# A helical minibinder against bacterial dihydrofolate reductase

The target is a bacterial dihydrofolate reductase: MSYSIIAAIGKNNELGINNQLIWSLPNDLKFFKEKTTGKTIIMGRKTFESLPRMLPKRKHIVLSSKNTFPEEVECFKSLEELFEKYNDSEEEIFVIGGASVYKSFLEYATKLYLTEIDAECKNADAYFPKFDKNNYEKEFLSENKDNEITYKHILYKRK

The starting design is an 82-residue minibinder: NKLLEEIKKTYSEVMALFKESMKYARTDEGRVAAHKIARHATMVYEDAFDPGMDLEEILGYQKKFKKEAEELLERLKKEAAQ

Here is the predicted structure of the unmutated complex.
């Protein structure tokens, strides 16, 4: 199995406020859709609840102690349950947040697709976990500007 | 396609409302609310270009987001006038 993390972060690894992204970046959302369409996506309950709807052409996995989700959503109460089912899969699976789910998957992910936003959020209450960049090869993918905000798409591949 | 053109028009209106809302937002809560609507509108909008999508459903979402954006702008203007 192959876990890829995808996240948008501010200069200080800010993810958002009250479980909401604080930046609207249309070309980053297009990048997100491009990378995740046709794939399995893993998220926490609050991230699932923050979606405008079930995302088309993606299998939704939610990590939650309570399964209150539609039948087509796979719910696991623990990483161990998820790993038991997907241990031998060669599928690329995308981890889409939030902060605690990113932290749980960081040691297992072989790719980090990070949108590095040239902006700060002083009052952020969620942060992407720190990681040792020496363990990764860094690849610049693209740069964009949306709503006066510059950002880069960076791929970190585990050595 | 008439539905697709209406989707494009409605999405453009949501994004214009977002930009206007950012001029009046005075709190992080207001800015987050504006960004949330714009993000949701964009995510659903991008699906209109995929084969086999229900364009009437997508237009319905865009109209919903437009209404939410209009209500937010009205609220933010009131807050800014205080």
């Amino acid at each position: 199995m192959s876990y890829s993390i995808i996240a948008a972060i501010g200069k200080n690894n800010e993810l958002g406020i009250n479980n909401q992204l604080i930046w609207s970046l249309p070309n980053d959302l297009k990048f997100f859709k491009e990378k995740t369409t046709g794939k399995t996506i893993i998220m926490g309950r609050k991230t699932f609840e923050s979606l405008p709807r079930m995302l088309p052409k993606r299998k939704h996995i939610v990590l939650s102690s309570k399964n209150t989700f539609p039948e087509e959503v796979e719910c696991f109460k623990s990483l161990e349950e998820l790993f038991e089912k997907y241990n031998d899969s060669e599928e690329e699976i995308f981890v889409i947040g939030g902060a605690s789910v990113y932290k749980s998957f960081l040691e297992y992910a072989t790719k980090l697709y990070l949108t590095e936003i040239d902006a700060e959020c002083k009052n952020a209450d969620a942060y992407f976990p720190k990681f040792d960049k020496n363990n990764y090869e860094k690849e610049f993918l693209s740069e964009n500007k949306d709503n006066e905000i510059t950002y880069k798409h960076i791929l970190y591949k585990r050595k | 396609n008439k539905l697709l053109e209406e989707i494009k028009k409605t999405y453009s209106e949501v994004m214009a409302l977002f930009k206007e809302s950012m001029k009046y937002a005075r709190t992080d809560e207001g800015r987050v609310a504006a960004h949330k609507i714009a993000r949701h509108a964009t995510m659903v909008y991008e699906d209109a270009f995929d084969p086999g999508m229900d364009l009437e459903e997508i237009l319905g979402y865009q109209k919903k987001f437009k209404k939410e954006a209009e209500e937010l702008l009205e609220r933010l203007k009131k807050e800014a006038a205080q």

The binder lays its second helix across a site built largely from loops. One end meets the target's Ile17 and Asn123, and the middle passes over Gln20 through Ser24, Pro26 and Leu29. The other end reaches the target's Lys33 and its loop from Pro52 to Pro56, where the binder's following loop and third helix also make contact.

All structures and changes in binding described here are computational predictions, not experimental observations. Each variant makes one substitution in the parent, meaning the best design so far, and is compared with it.

## Around the target's Pro52 and Arg53

Val44Trp replaces a small, branched side chain on the binder's second helix that rests against the target's Pro52. The variant is a poorer predicted binder. The tryptophan reaches both Pro52 and Arg53, but the binder's Tyr61 loses Arg53, and contacts shift as far away as its Val32, which leaves the target's Gln20. The large ring probably changes how the whole helix sits.

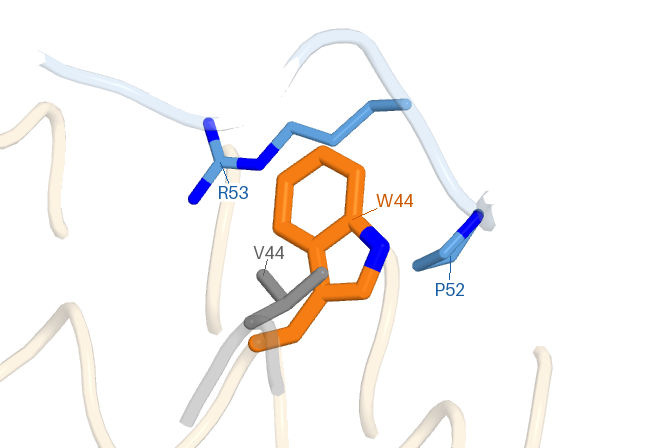
Val44Trp is shown with the old side chain in gray, the new one in orange and the target's Pro52 and Arg53 in blue. Each close-up shows one of several predicted models, with close polar atoms joined by dashes; a bond that most other predictions lack is treated as absent in the text.

Tyr61Phe removes the hydroxyl from a third-helix ring that lies against the target's Arg53. Predicted binding is essentially unchanged, and the parent keeps tyrosine. Phenylalanine makes the same contact, which suggests that the hydroxyl adds little.

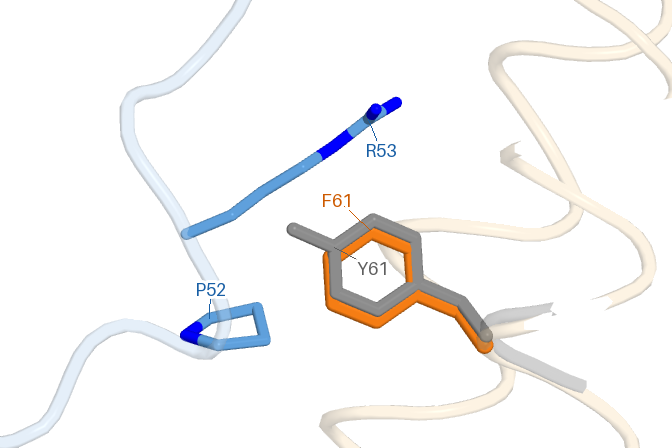
Tyr61Phe is shown beside the target's Pro52 and Arg53.

Asp47Asn neutralizes a second-helix carboxylate that forms salt bridges with the target's Lys33 and Arg53 and touches Pro56. The substitution is predicted to be damaging. Asparagine keeps the Pro56 contact but loses both bridges. Since the two side chains are nearly the same size, charge is the likely difference.

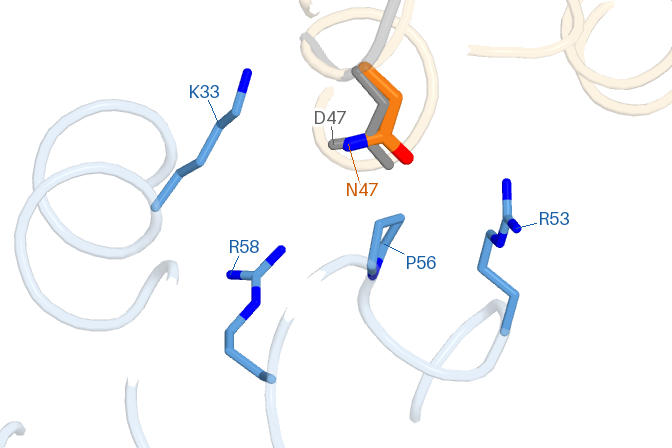
Asp47Asn is shown among the target's Lys33, Arg53, Pro56 and Arg58.

On the binder's third helix, Glu57Tyr exchanges another salt-bridge partner of the target's Arg53 for an aromatic residue. This variant is inferior by the score. The tyrosine only grazes the arginine, so an ion pair seems to be given up with little packing in return.

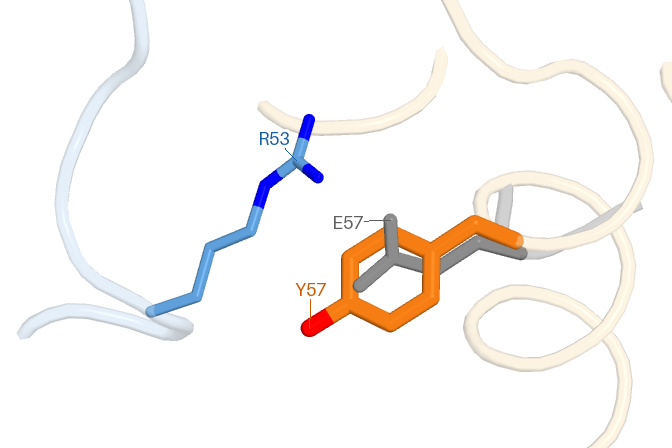
Glu57Tyr is shown with the target's Arg53.

Asp47Trp puts a large ring in place of the aspartate that bridges the target's Lys33 and Arg53. The result is a poorer predicted binder. Tryptophan lies against the target's Arg53, Leu55 and Pro56, but like asparagine it forms no salt bridge. Added nonpolar contact apparently cannot make up for the charge.

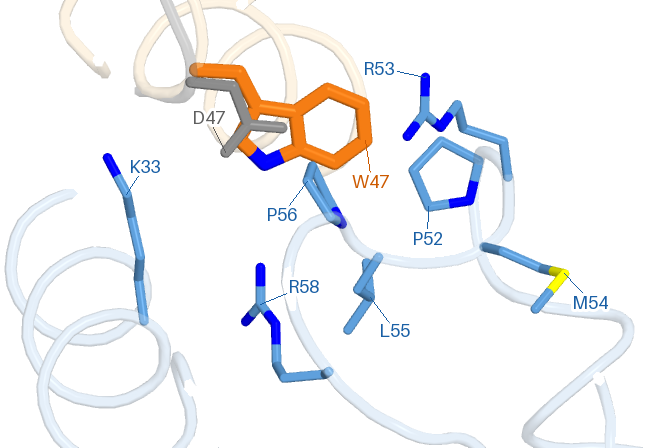
Asp47Trp is shown with the target's Lys33, Pro52 through Pro56, and Arg58.

Glu57Asp shortens the third-helix acid that pairs with the target's Arg53 by one methylene. The change is predicted to be tolerated, without a gain, and Glu57 stays. Aspartate still makes the salt bridge. Set beside the tyrosine variant, this suggests that charge matters more here than exact length.

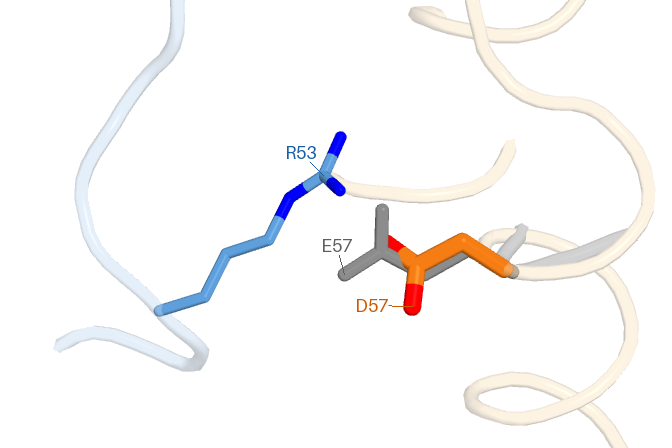
Glu57Asp is shown with the target's Arg53.

## The Gln20 and Pro52 loops, and Asn123

Lys36His alters a residue midway along the binder's second helix that leans on the target's Gln20. The variant is level with the parent by the score and is not carried forward. Histidine also touches Gln20, while the binder's Arg39 loses its hydrogen bond to that residue and its Glu46 gains contact with the target's Lys30. These changes may be minor, or they may cancel.

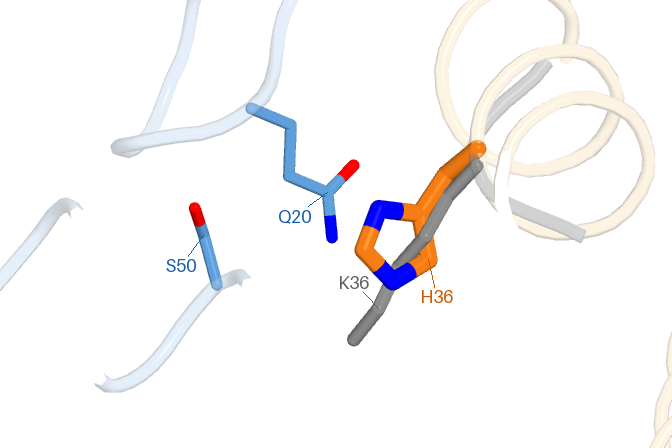
Lys36His is shown near the target's Gln20 and Ser50.

Val44Tyr places a phenol ring where valine meets the target's Pro52. It gives a far poorer predicted binder. Tyrosine touches Pro52 and Arg53, but the binder loses three contacts elsewhere: Val32 with the target's Gln20, the hydrogen bond from His40 to the target's Ser50 backbone, and the bridge from Asp47 to the target's Lys33. As with tryptophan, bulk probably displaces the helix, and the lost polar bonds may explain the heavier penalty.

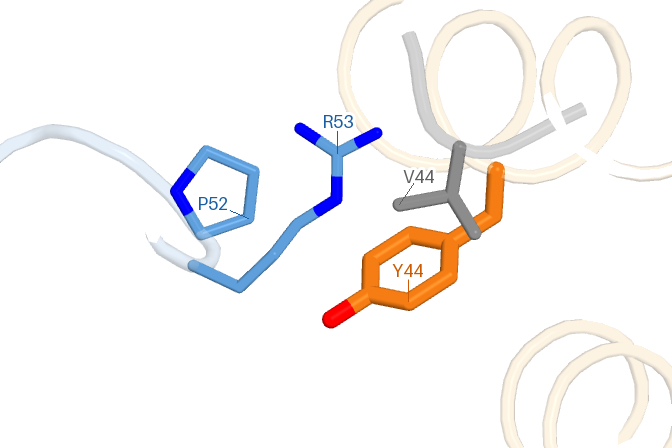
Val44Tyr is shown against the target's Pro52 and Arg53.

Near the start of the second helix, Asp28Ala trims a side chain that touches the target's Ile17 and hydrogen-bonds to Asn123. Predicted binding stays about the same, and the parent retains aspartate. Alanine keeps only a packing contact with Asn123. The hydrogen bond appears to be worth little, perhaps because water competes for it at the edge of the site.

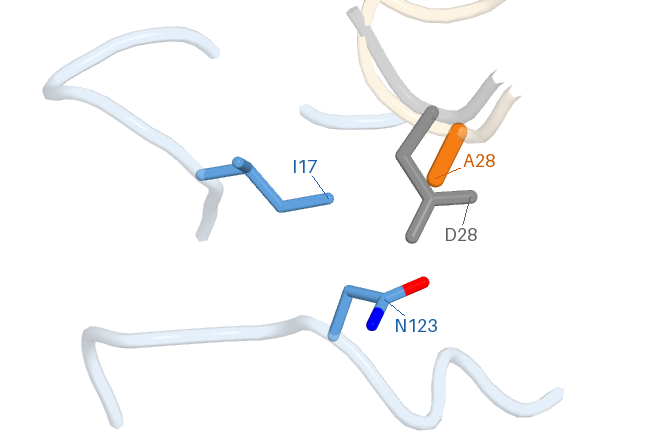
Asp28Ala is shown with the target's Ile17 and Asn123.

Ile58Leu moves the branch point of a third-helix residue that only brushes the target's Arg53. By the score, the variant is inferior. Leucine is just as marginal a contact, and the binder's Val44 no longer rests on the target's Pro52. The effect may be indirect, passed on through packing between the binder's own helices.

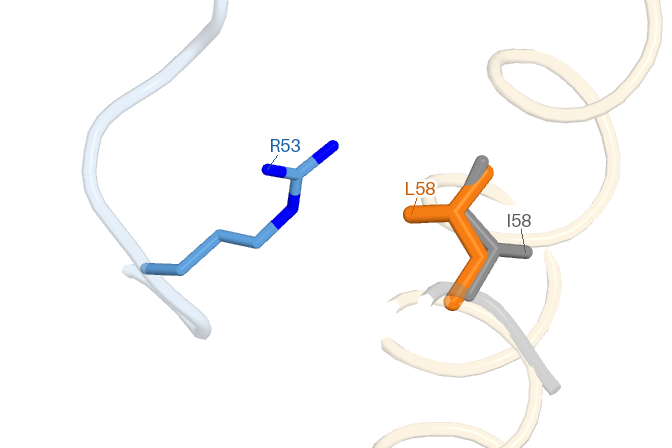
Ile58Leu is shown with the target's Arg53.

Val44Pro swaps the valine on the target's Pro52 for a compact cyclic residue. This is predicted to be damaging. The new proline scarcely reaches Pro52 or Arg53, and it lacks the amide hydrogen that a regular helix uses. Together with the aromatic variants, it suggests that position 44 needs to fill a modest space without disturbing the helix.

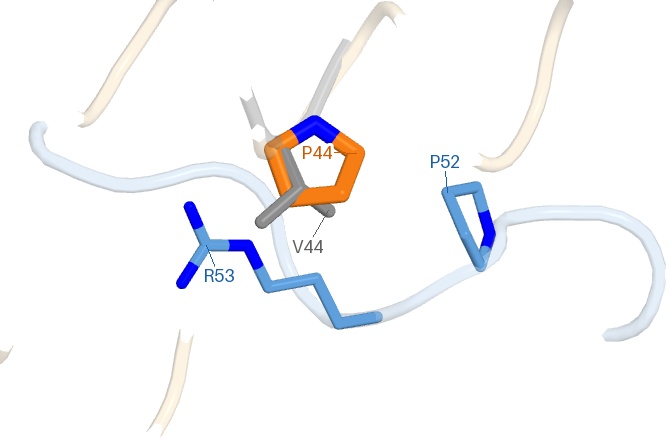
Val44Pro is shown beside the target's Pro52 and Arg53.

## The contacts at Ser24 and Pro56

Ala38Asp adds a carboxylate to the second helix, where alanine makes only glancing contact with the target's Ser24. The variant is a better predicted binder and becomes the parent. Aspartate hydrogen-bonds to Ser24, the binder's Phe18 settles against the same serine, and its His40 gains contact with the target's Leu51. Giving the serine a polar partner probably helps, and the closer packing nearby may contribute.

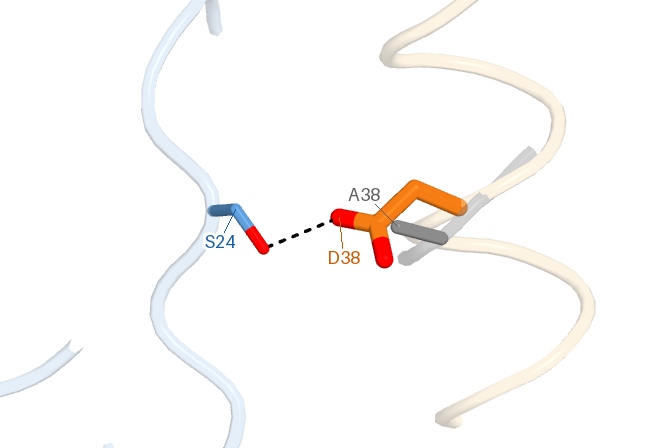
Ala38Asp is shown with the target's Ser24.

With Asp38 in place, Met53Glu changes a binder loop residue that touches the target's Pro56. The substitution is predicted to be neutral and is not kept. Glutamate preserves that contact and adds a salt bridge to the target's Arg53. That arginine already pairs with the binder's Asp47 and Glu57, so a third acid may have little to offer.

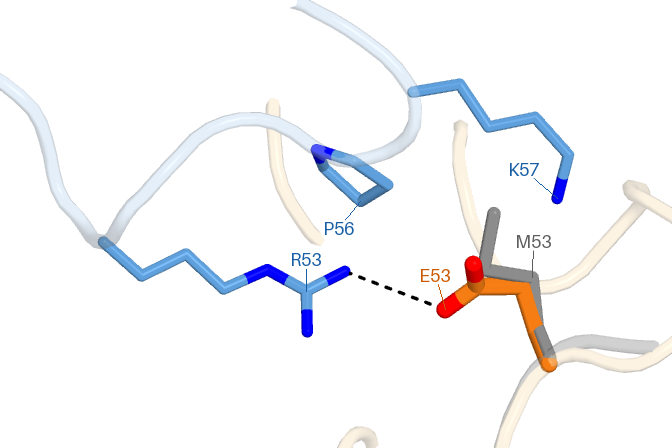
Met53Glu is shown near the target's Arg53, Pro56 and Lys57.

Asp38Asn converts the carboxylate that bonds to the target's Ser24 into an amide. The variant is inferior by the score, so Asp38 remains. Asparagine still hydrogen-bonds to Ser24, and the binder's His35 even gains bonds to it, so the contacts do not explain the result. One possibility is that the charged carboxylate is the stronger acceptor.

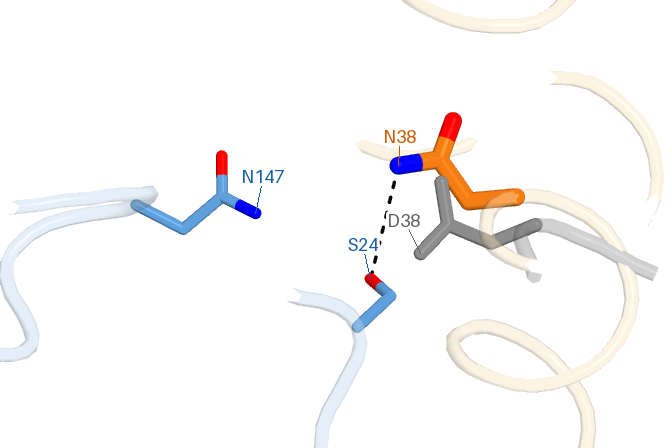
Asp38Asn is shown with the target's Ser24 and Asn147.

## The target helix from Pro26 to Lys33

Glu46Leu replaces a second-helix acid whose contact with the target is a backbone hydrogen bond to Lys33. The substitution is predicted to be advantageous and is carried forward. The backbone bond persists, and leucine now fits against the target's Leu29 and Lys30. Despite the nearby positive charges, this spot seems to suit a nonpolar side chain, which can cover Leu29 and the aliphatic part of Lys30.

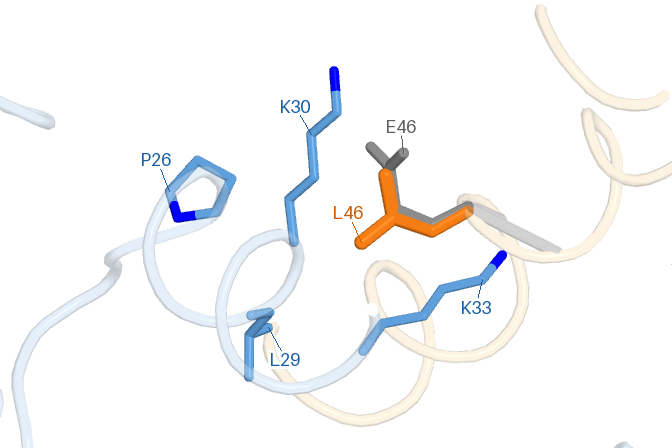
Glu46Leu is shown with the target's Pro26, Leu29, Lys30 and Lys33.

## The interface as a whole

The best design carries Ala38Asp and Glu46Leu: NKLLEEIKKTYSEVMALFKESMKYARTDEGRVAAHKIDRHATMVYLDAFDPGMDLEEILGYQKKFKKEAEELLERLKKEAAQ

It is far superior to the starting design by the score, and its interface is predicted with confidence.

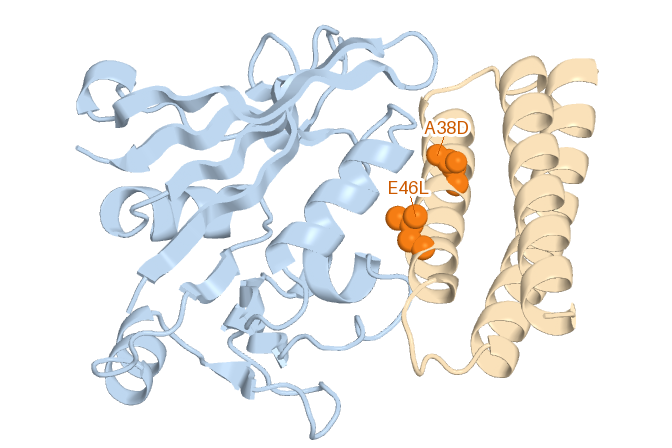
The final complex is shown with the target in pale blue, the binder in pale orange and the binder's Asp38 and Leu46 side chains as orange spheres.

The predictions favor a helix with a nonpolar patch flanked by polar contacts. The binder's Thr42, Met43, Val44 and Leu46 together cover the target's Pro26, Leu29, Lys30, Pro52 and Leu55. Leucine is preferred to glutamate at position 46, and valine to tryptophan, tyrosine or proline at 44. On one side, position 38 does best with an aspartate facing the target's Ser24. The binder's His35, Arg39 and His40 add modelled hydrogen bonds, though they, like Thr42 and Met43, are untested by substitution.

On the other side, the predictions favor acids at binder positions 47 and 57 to meet the target's Lys33 and Arg53, with either acid serving at 57. Binder positions 28, 36, 53 and 61 each accept the one alternative tried. The changes to avoid, as modelled, are removing the charge at 38, 47 or 57, putting a large aromatic or proline at 44, and exchanging Ile58 for leucine.